Fitting a nanobody to a helical site on a DUF2250 protein

A surface that mixes leucines with charged residues poses two problems at once: a binder must cover the hydrocarbon while leaving the neighbouring charges either solvated or paired. The DUF2250 domain-containing protein from Nanoarchaeota presented such a site, largely helical, with leucines lying among glutamates and lysines.

The target sequence, possibly one domain of the protein, was: MKDEEIKLLAKLLSTDPDYLKIMEHLKIANVDYIKNINKYTKIDIDKIQKIILELLDLKIVEEVHLKTVKRTTARLKKQFQVRMHHTYYRLTNLGKLVYRYLRDSK

The starting nanobody sequence was: EVQLVESGGGLVQPGRSLTLSCAASGFTVSSYVMGWYRQAPGKQRELVAAISGGLTYYADSVKGRFTISRDNAKNSIYLQMNSLRPEDTALYYCARLDISPDYPSAVWGQGTQVTVSS

In silico complex, binder last:
Amino acid sequence: MKDEEIKLLAKLLSTDPDYLKIMEHLKIANVDYIKNINKYTKIDIDKIQKIILELLDLKIVEEVHLKTVKRTTARLKKQFQVRMHHTYYRLTNLGKLVYRYLRDSK
Amino acid sequence: EVQLVESGGGLVQPGRSLTLSCAASGFTVSSYVMGWYRQAPGKQRELVAAISGGLTYYADSVKGRFTISRDNAKNSIYLQMNSLRPEDTALYYCARLDISPDYPSAVWGQGTQVTVSS
Repeated sequence: MKDEEIKLLAKLLSTDPDYLKIMEHLKIANVDYIKNINKYTKIDIDKIQKIILELLDLKIVEEVHLKTVKRTTARLKKQFQVRMHHTYYRLTNLGKLVYRYLRDSK
Repeated sequence: EVQLVESGGGLVQPGRSLTLSCAASGFTVSSYVMGWYRQAPGKQRELVAAISGGLTYYADSVKGRFTISRDNAKNSIYLQMNSLRPEDTALYYCARLDISPDYPSAVWGQGTQVTVSS
């Protein structure tokens, strides 16, 4: 496993604990939008917007496009209500790996 | 062709300052995570500092003494090294992190030698 590059990303993100808080929330929620991230993390919306942009640039987070989200299992439809006028985000596979190193370095 | 060329190394006395430069070609430095690493003889290579967007990182051994910076117009990154100590003696490398969702990797320069000796 090539850990050096993942560790570099984790070290960069460790300089502000709000990165870990947002990534941990996305890990638990699987997918979420900024206003709901604000509700659960208590981080100001302006700061969440800045952090999400940086995580998108680092390929740690990705946008979830409605055309790629399956809505068709009755269980998902009942348990997960997609709000069509919000942009949703989730951790990438790289983001999950970086989260593990960032969590463990606490 | 992607290239990283370090310069600015040399022999300096303890307590003095030195500025390392890394000129990049074939890509835009502002679009990548960039870092400075160092390797002393007989030791493993260690991360010294990194920069990405508005984030910077410094190793504990250099905090308060070293500053990483980026000049987008010159497509370059720098390492300002102040209050140099003999233990800072090493070959210093510039690196670009290549981020892939599946497999991150890095591009390295050839390095510039810094020697701190009385």

Residues were numbered sequentially along each chain, without an antibody numbering scheme. All structures and outcomes were computed, so each verdict came from a predicted interface and none from an experiment.

Initially, the binder's Val33 in CDR1 and framework residues Tyr37 and Leu47 lay against target Leu8. Val33 also joined Ala50, Leu55 and Tyr57 of CDR2 around target Leu12, while Leu97, Ile99 and Pro104 of CDR3 together covered target Glu5, Leu9, Leu58, Lys59 and Leu94. Each mutant was made from, and compared with, the best design so far, called the template.

The Y57D mutant was expected to reduce affinity. The binder's Tyr57 had rested against target Lys11 and Leu12. Aspartate offers little surface for covering a leucine, which may explain the loss, but the mutant could not be placed reliably and its contacts remained unknown.

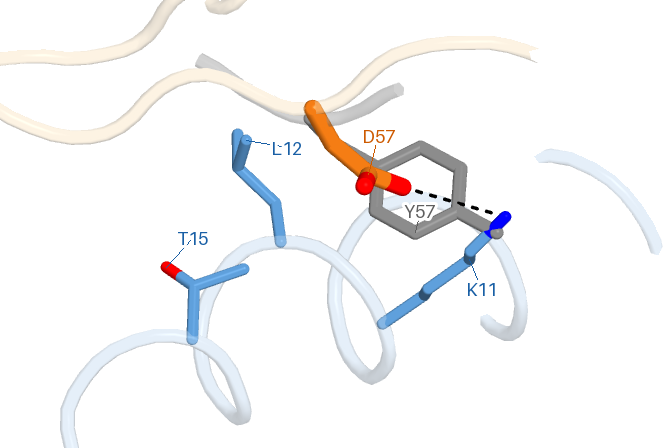
Y57D beside target Lys11, Leu12 and Thr15, with the old side chain in gray, the new one in orange and target residues in blue. In every panel, a dashed line is a polar contact in that particular model; the description keeps to bonds found in a majority of the models.

G54L was predicted to enhance affinity, and this mutant became the template. Glycine at this CDR2 position had made no consistent contact. Leucine lay against target Lys50 and Glu54, and its backbone formed a hydrogen bond to that glutamate, as did the binder's Ser52. Binder Ala106 also met target Glu5. Lysine and glutamate carry methylene groups beneath their charged tips, and these probably gave leucine a useful surface.

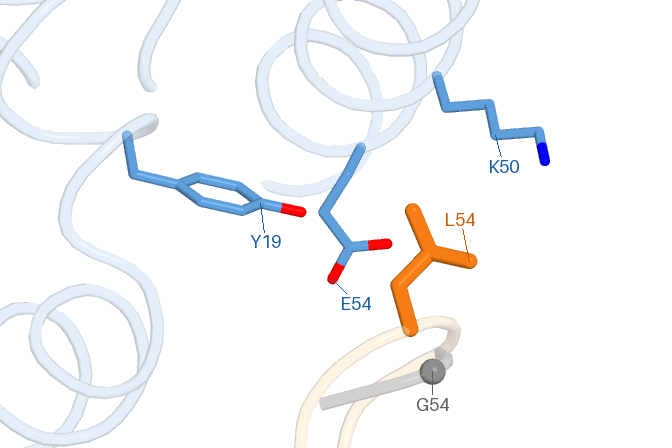
G54L shown with target Tyr19, Lys50 and Glu54.

A large reduction in affinity was expected from L54H. Histidine made a hydrogen bond to target Glu54 but gave up leucine's packing against that residue and Lys50. The bond from binder Ser52 disappeared too, along with contacts from binder Tyr37. A polar ring was apparently a poor substitute for nonpolar cover.

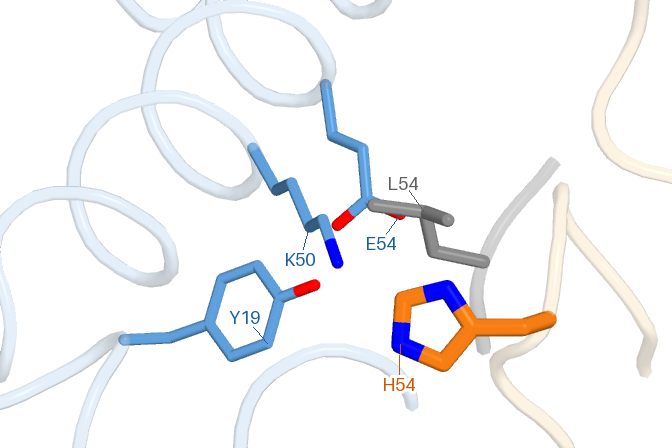
Target Tyr19, Lys50 and Glu54 around the L54H edit.

Y57T was expected to reduce affinity. Threonine still touched target Lys11 and Leu12 but did not reach Thr15, which tyrosine covered in this template. The backbone of binder Tyr58 gained a hydrogen bond to target Lys11, while binder Ser52 lost its bond to target Glu54. The short side chain probably could not replace the broad face of the ring.

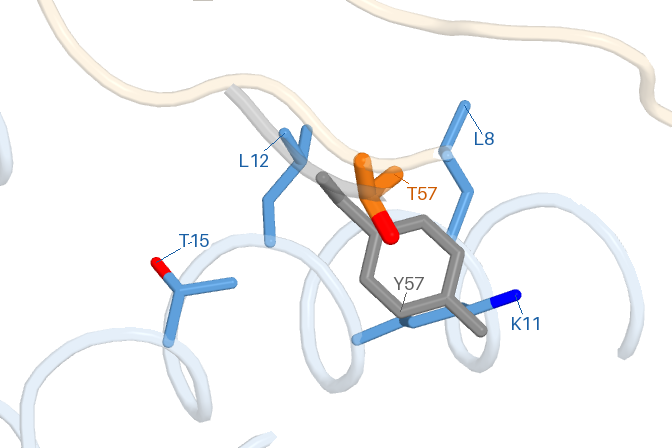
Y57T with target Leu8, Lys11, Leu12 and Thr15.

Predicted affinity also fell with T56I. Both threonine and isoleucine only grazed target Leu12 and Thr15, so the added hydrocarbon found no new partner. Elsewhere, contacts with target Leu8 were redistributed, and the backbone of binder Leu54 lost its hydrogen bond to target Glu54. The cost may therefore have been indirect.

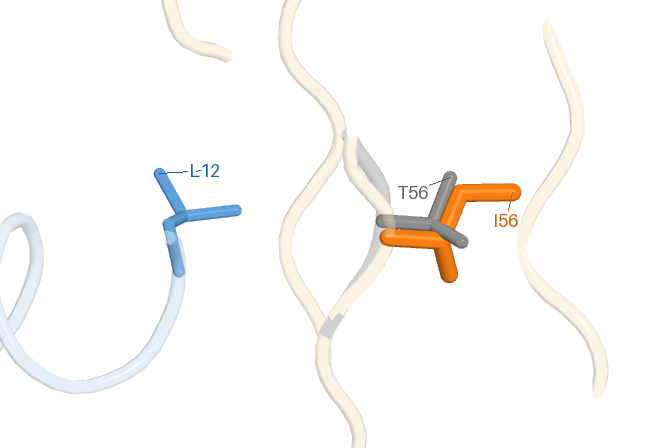
The T56I edit near target Leu12.

I99N left the expected affinity about the same and was not retained. In CDR3, isoleucine had leaned on target Leu58 and Lys59. Asparagine instead formed a hydrogen bond to the backbone of that leucine and touched target Lys59 and Leu94, while binder Val33 took up contact with target Leu58. One set of interactions seemed to compensate for the other.

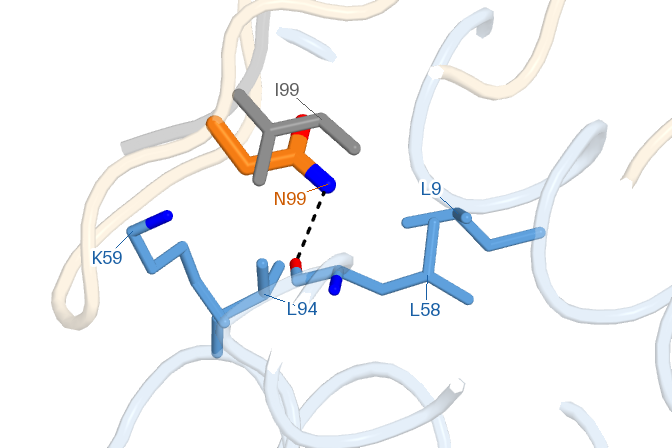
I99N among target Leu9, Leu58, Lys59 and Leu94.

No appreciable change in affinity was predicted for A106N. Alanine and asparagine both lay against target Glu5 and bonded to it through the binder's backbone. A main-chain hydrogen bond can survive a change of side chain, which plausibly accounted for the tolerance.

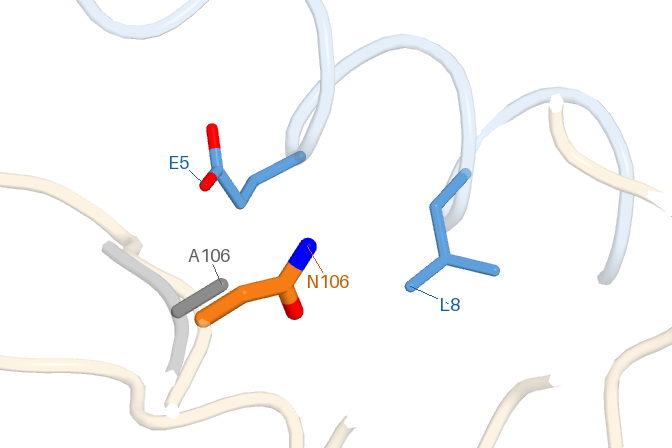
A106N beside target Glu5 and Leu8.

The Y103V mutant was expected to bind about as well as the template. Neither residue at this CDR3 position held a persistent contact with the target, so removing the aromatic ring apparently sacrificed little.

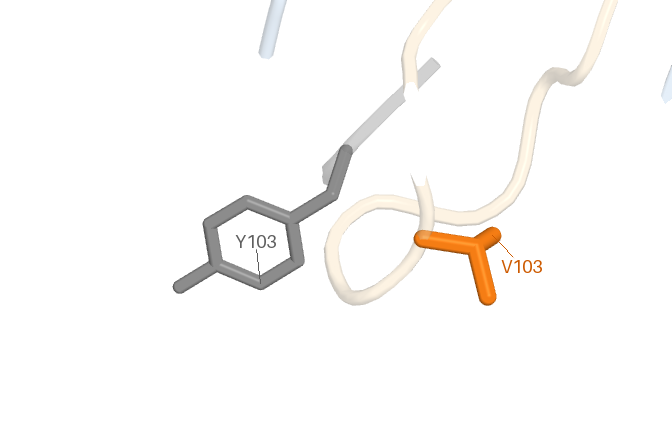
Y103V, with the old binder laid onto the new pose and no target residue close enough to draw.

P104Q was expected to reduce affinity. In this template the binder's proline nestled against target Glu5, Ile6 and Leu94, whereas glutamine found no lasting contact. Binder Tyr57 also lost touch with target Thr15. A flexible side chain ending in an amide was probably ill suited to a patch formed largely by isoleucine and leucine.

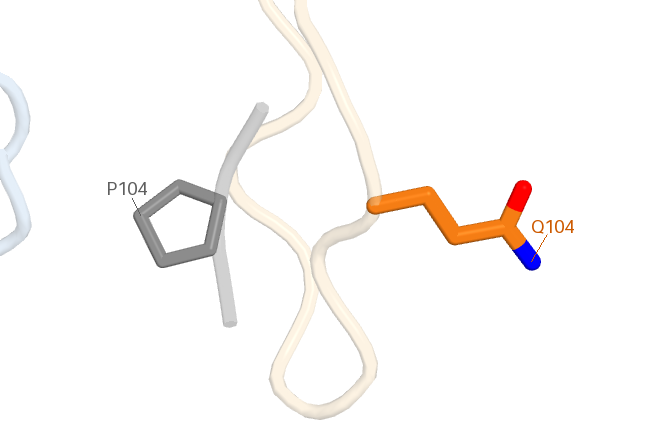
P104Q, with the old binder superimposed on the new pose and no target residue near enough to show.

With P101T, predicted affinity was essentially unchanged. Neither proline nor threonine engaged the target consistently, and the other contacts stayed as they were. The binder's loop did not appear to need proline's rigidity at this point.

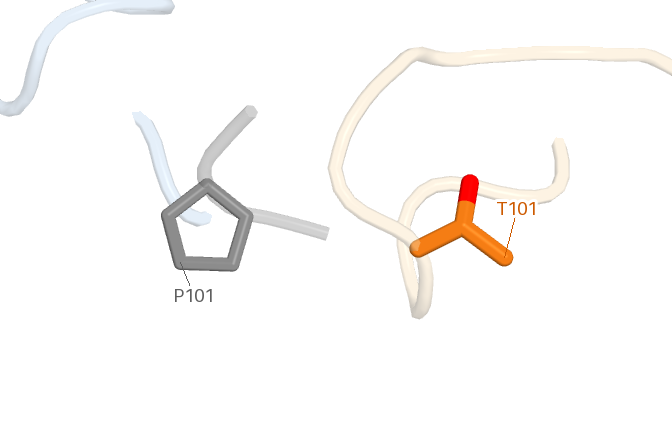
P101T, with the old binder overlaid on the new pose and no target residue within drawing range.

G53R was expected to enhance affinity, and it joined G54L in the template. The binder's glycine had only brushed target Glu54. Arginine made a backbone hydrogen bond to that residue and a salt bridge with target Asp57. A positive charge suited this acidic stretch, although replacing a flexible glycine might also have steadied CDR2, and this mutant alone could not separate the two effects.

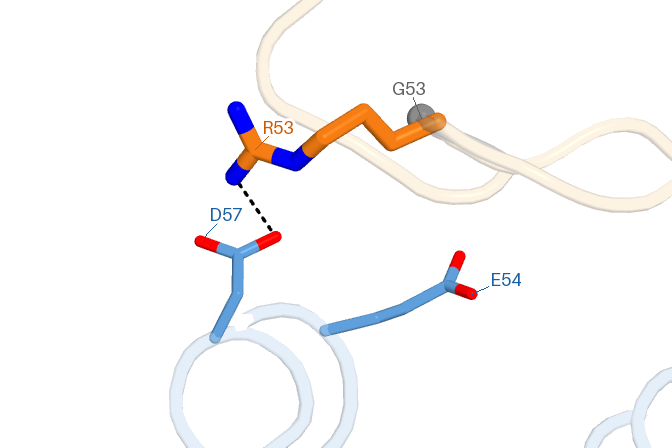
G53R with target Glu54 and Asp57.

T56I, made again on the new template, was now predicted to have little effect on affinity and was not kept. As before, either side chain merely skimmed target Leu12 and Thr15. This time the backbone bond to target Glu54 was lost from binder Arg53 instead of Leu54. The effect of an edit could evidently depend on its neighbours.

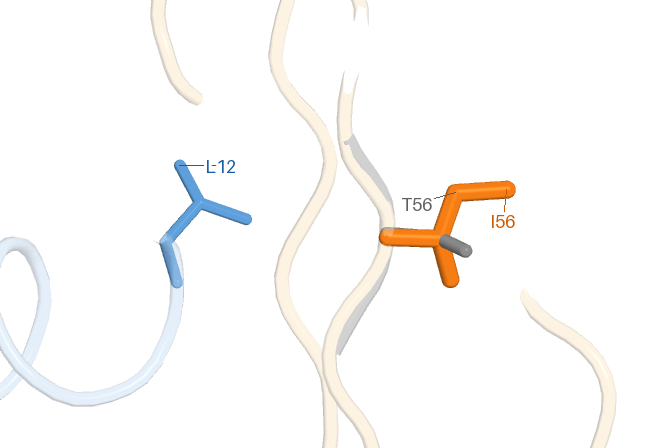
T56I in the Arg53 template, near target Leu12.

S52L was expected to reduce affinity sharply. The binder's serine had touched target Leu12 while forming a hydrogen bond to target Glu54. Leucine kept the first contact and reached target Leu58, but could not supply the bond, and framework contacts with target Glu4 and Leu8 were lost. A small hydroxyl probably fitted this boundary between nonpolar and acidic surface better than a bulky hydrocarbon did.

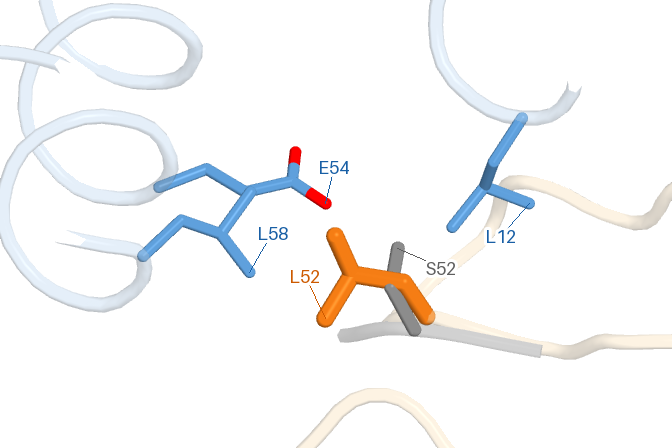
S52L among target Leu12, Glu54 and Leu58.

For V33Y, the predicted loss of affinity was likewise large. Valine had contacted target Leu12, and tyrosine extended to target Leu9 and Leu58 as well, while binder Tyr37 parted from target Glu4. These contacts did not explain so large a loss. One possibility was that the ring crowded a space better sized for valine.

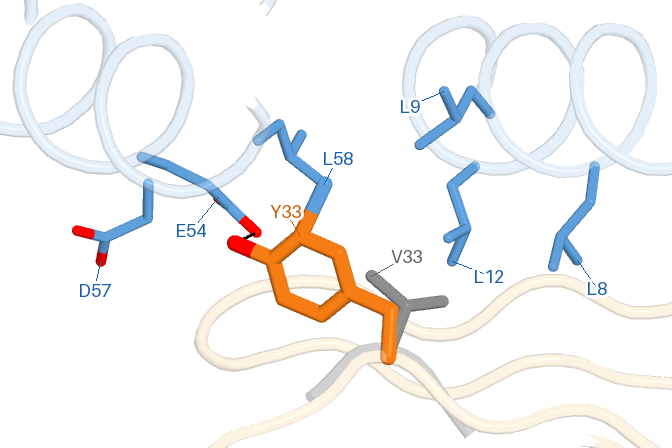
V33Y with target Leu8, Leu9, Leu12, Glu54, Asp57 and Leu58.

L54F was expected to leave affinity much as it was, so leucine stayed. Phenylalanine preserved the packing against target Lys50 and Glu54 and the backbone hydrogen bond, and it added target Leu53. Some distant contacts were lost, including a salt bridge from binder Arg45 to target Glu4. Taken with glycine and histidine, the result suggested that a substantial nonpolar side chain mattered more than its exact shape.

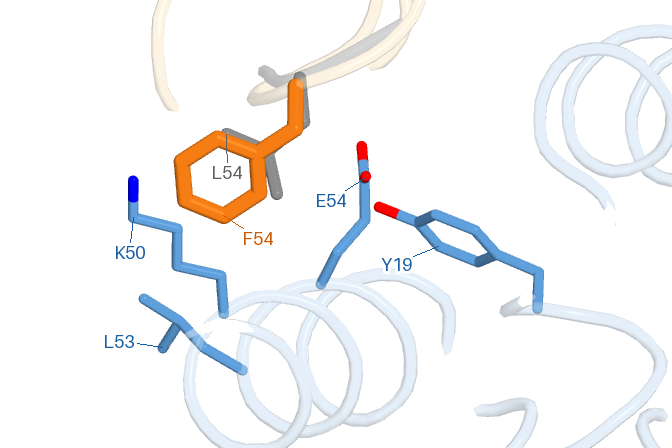
L54F beside target Tyr19, Lys50, Leu53 and Glu54.

Y57P was predicted to reduce affinity greatly. Proline touched the same target residues as tyrosine, Lys11, Leu12 and Thr15, and binder Asp60 even gained a salt bridge to that lysine. The contacts thus offered little explanation. Proline lacks a backbone amide hydrogen and restricts the main chain, so it may have strained this part of CDR2 besides removing the aromatic surface.

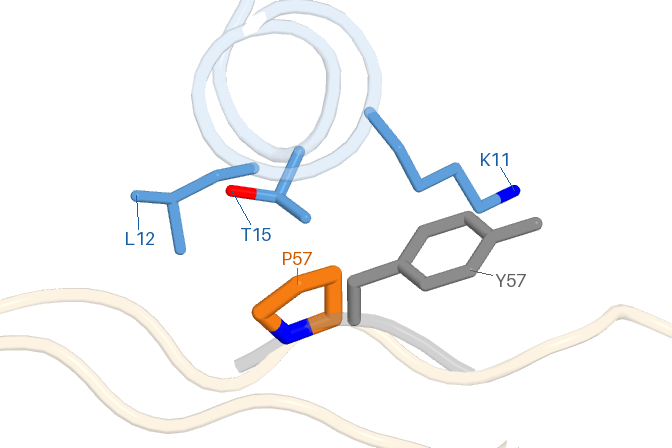
Target Lys11, Leu12 and Thr15 around the Y57P edit.

Expected affinity hardly moved with R53N, and the template kept arginine. Asparagine made only glancing contact with target Glu54 and Asp57, forfeiting both the salt bridge and the backbone hydrogen bond. This argued against charge pairing as the sole source of the earlier gain. Simply replacing glycine at this binder position may have mattered more.

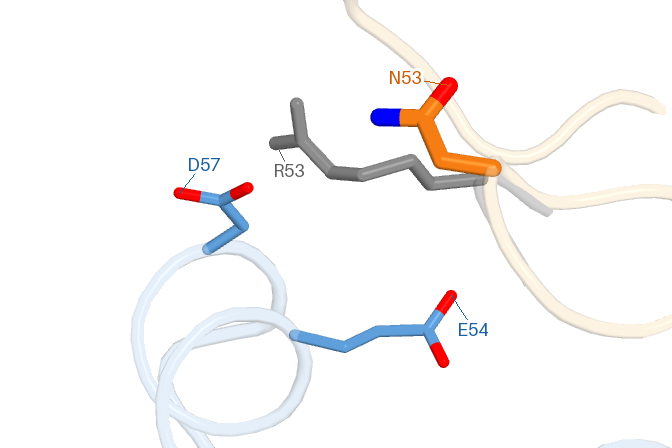
R53N near target Glu54 and Asp57.

The L55H mutant was expected to have much lower affinity. The binder's leucine had sat against target Leu12, Leu13 and Tyr19. Histidine stayed against the tyrosine and formed hydrogen bonds to it and to target Glu54, but left both leucines, and binder residues 52 to 54 each lost a contact. The new polar bonds apparently could not repay the loss of hydrophobic burial.

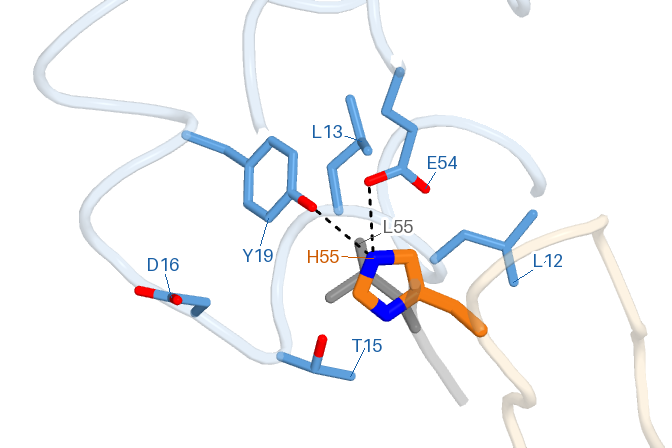
L55H with target Leu12, Leu13, Thr15, Asp16, Tyr19 and Glu54.

P104V was expected to enhance affinity and was carried forward. In this template proline contacted target Glu5 and Leu94, and valine held both while adding target Ile6. Binder Pro101 also came against target Thr92 and made a backbone hydrogen bond to it, although binder Arg53 lost its backbone bond to target Glu54. Unlike glutamine, valine kept the position compact and nonpolar, and releasing proline's constraint may have let CDR3 settle closer.

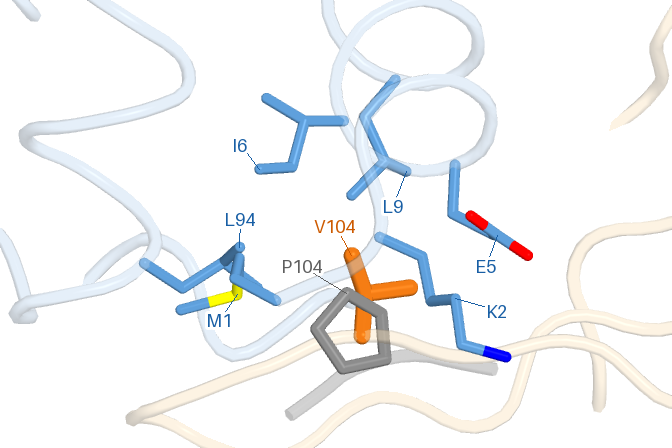
P104V among target Met1, Lys2, Glu5, Ile6, Leu9 and Leu94.

The best design overall was G53R+G54L+P104V. Its interface was modelled with confidence, and its expected affinity was far higher than that of the starting nanobody.

Its sequence was: EVQLVESGGGLVQPGRSLTLSCAASGFTVSSYVMGWYRQAPGKQRELVAAISRLLTYYADSVKGRFTISRDNAKNSIYLQMNSLRPEDTALYYCARLDISPDYVSAVWGQGTQVTVSS

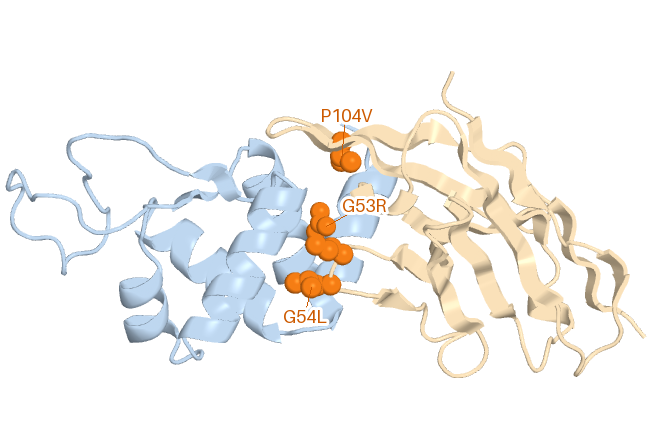
The final complex, with the target in pale blue, the binder in pale orange and the side chains that differ from the start as orange spheres.

The predictions favored a binder whose CDR2 covered the surface around target Leu12, with a leucine at binder position 55 and a tyrosine at 57. Beside target Glu54, they favored a small hydrogen-bonding serine at binder position 52, arginine or asparagine in place of glycine at 53, and leucine or phenylalanine at 54. In CDR3, a compact nonpolar residue at 104, preferably valine, suited target Ile6 and Leu94. Binder Leu47 and Leu97 helped cover target Leu8 but were never varied, while binder positions 99, 101, 103 and 106 each tolerated the one substitution tried.

The changes to avoid in the binder, by these predictions, were bulky residues at 33 and 52, histidine at 54 or 55, glutamine at 104, and aspartate, threonine or proline at 57. Isoleucine at 56 brought no benefit. On this target, extra contacts or hydrogen bonds did not guarantee better predicted binding, and the favored designs combined well-sized nonpolar side chains with polar partners for the nearby glutamates.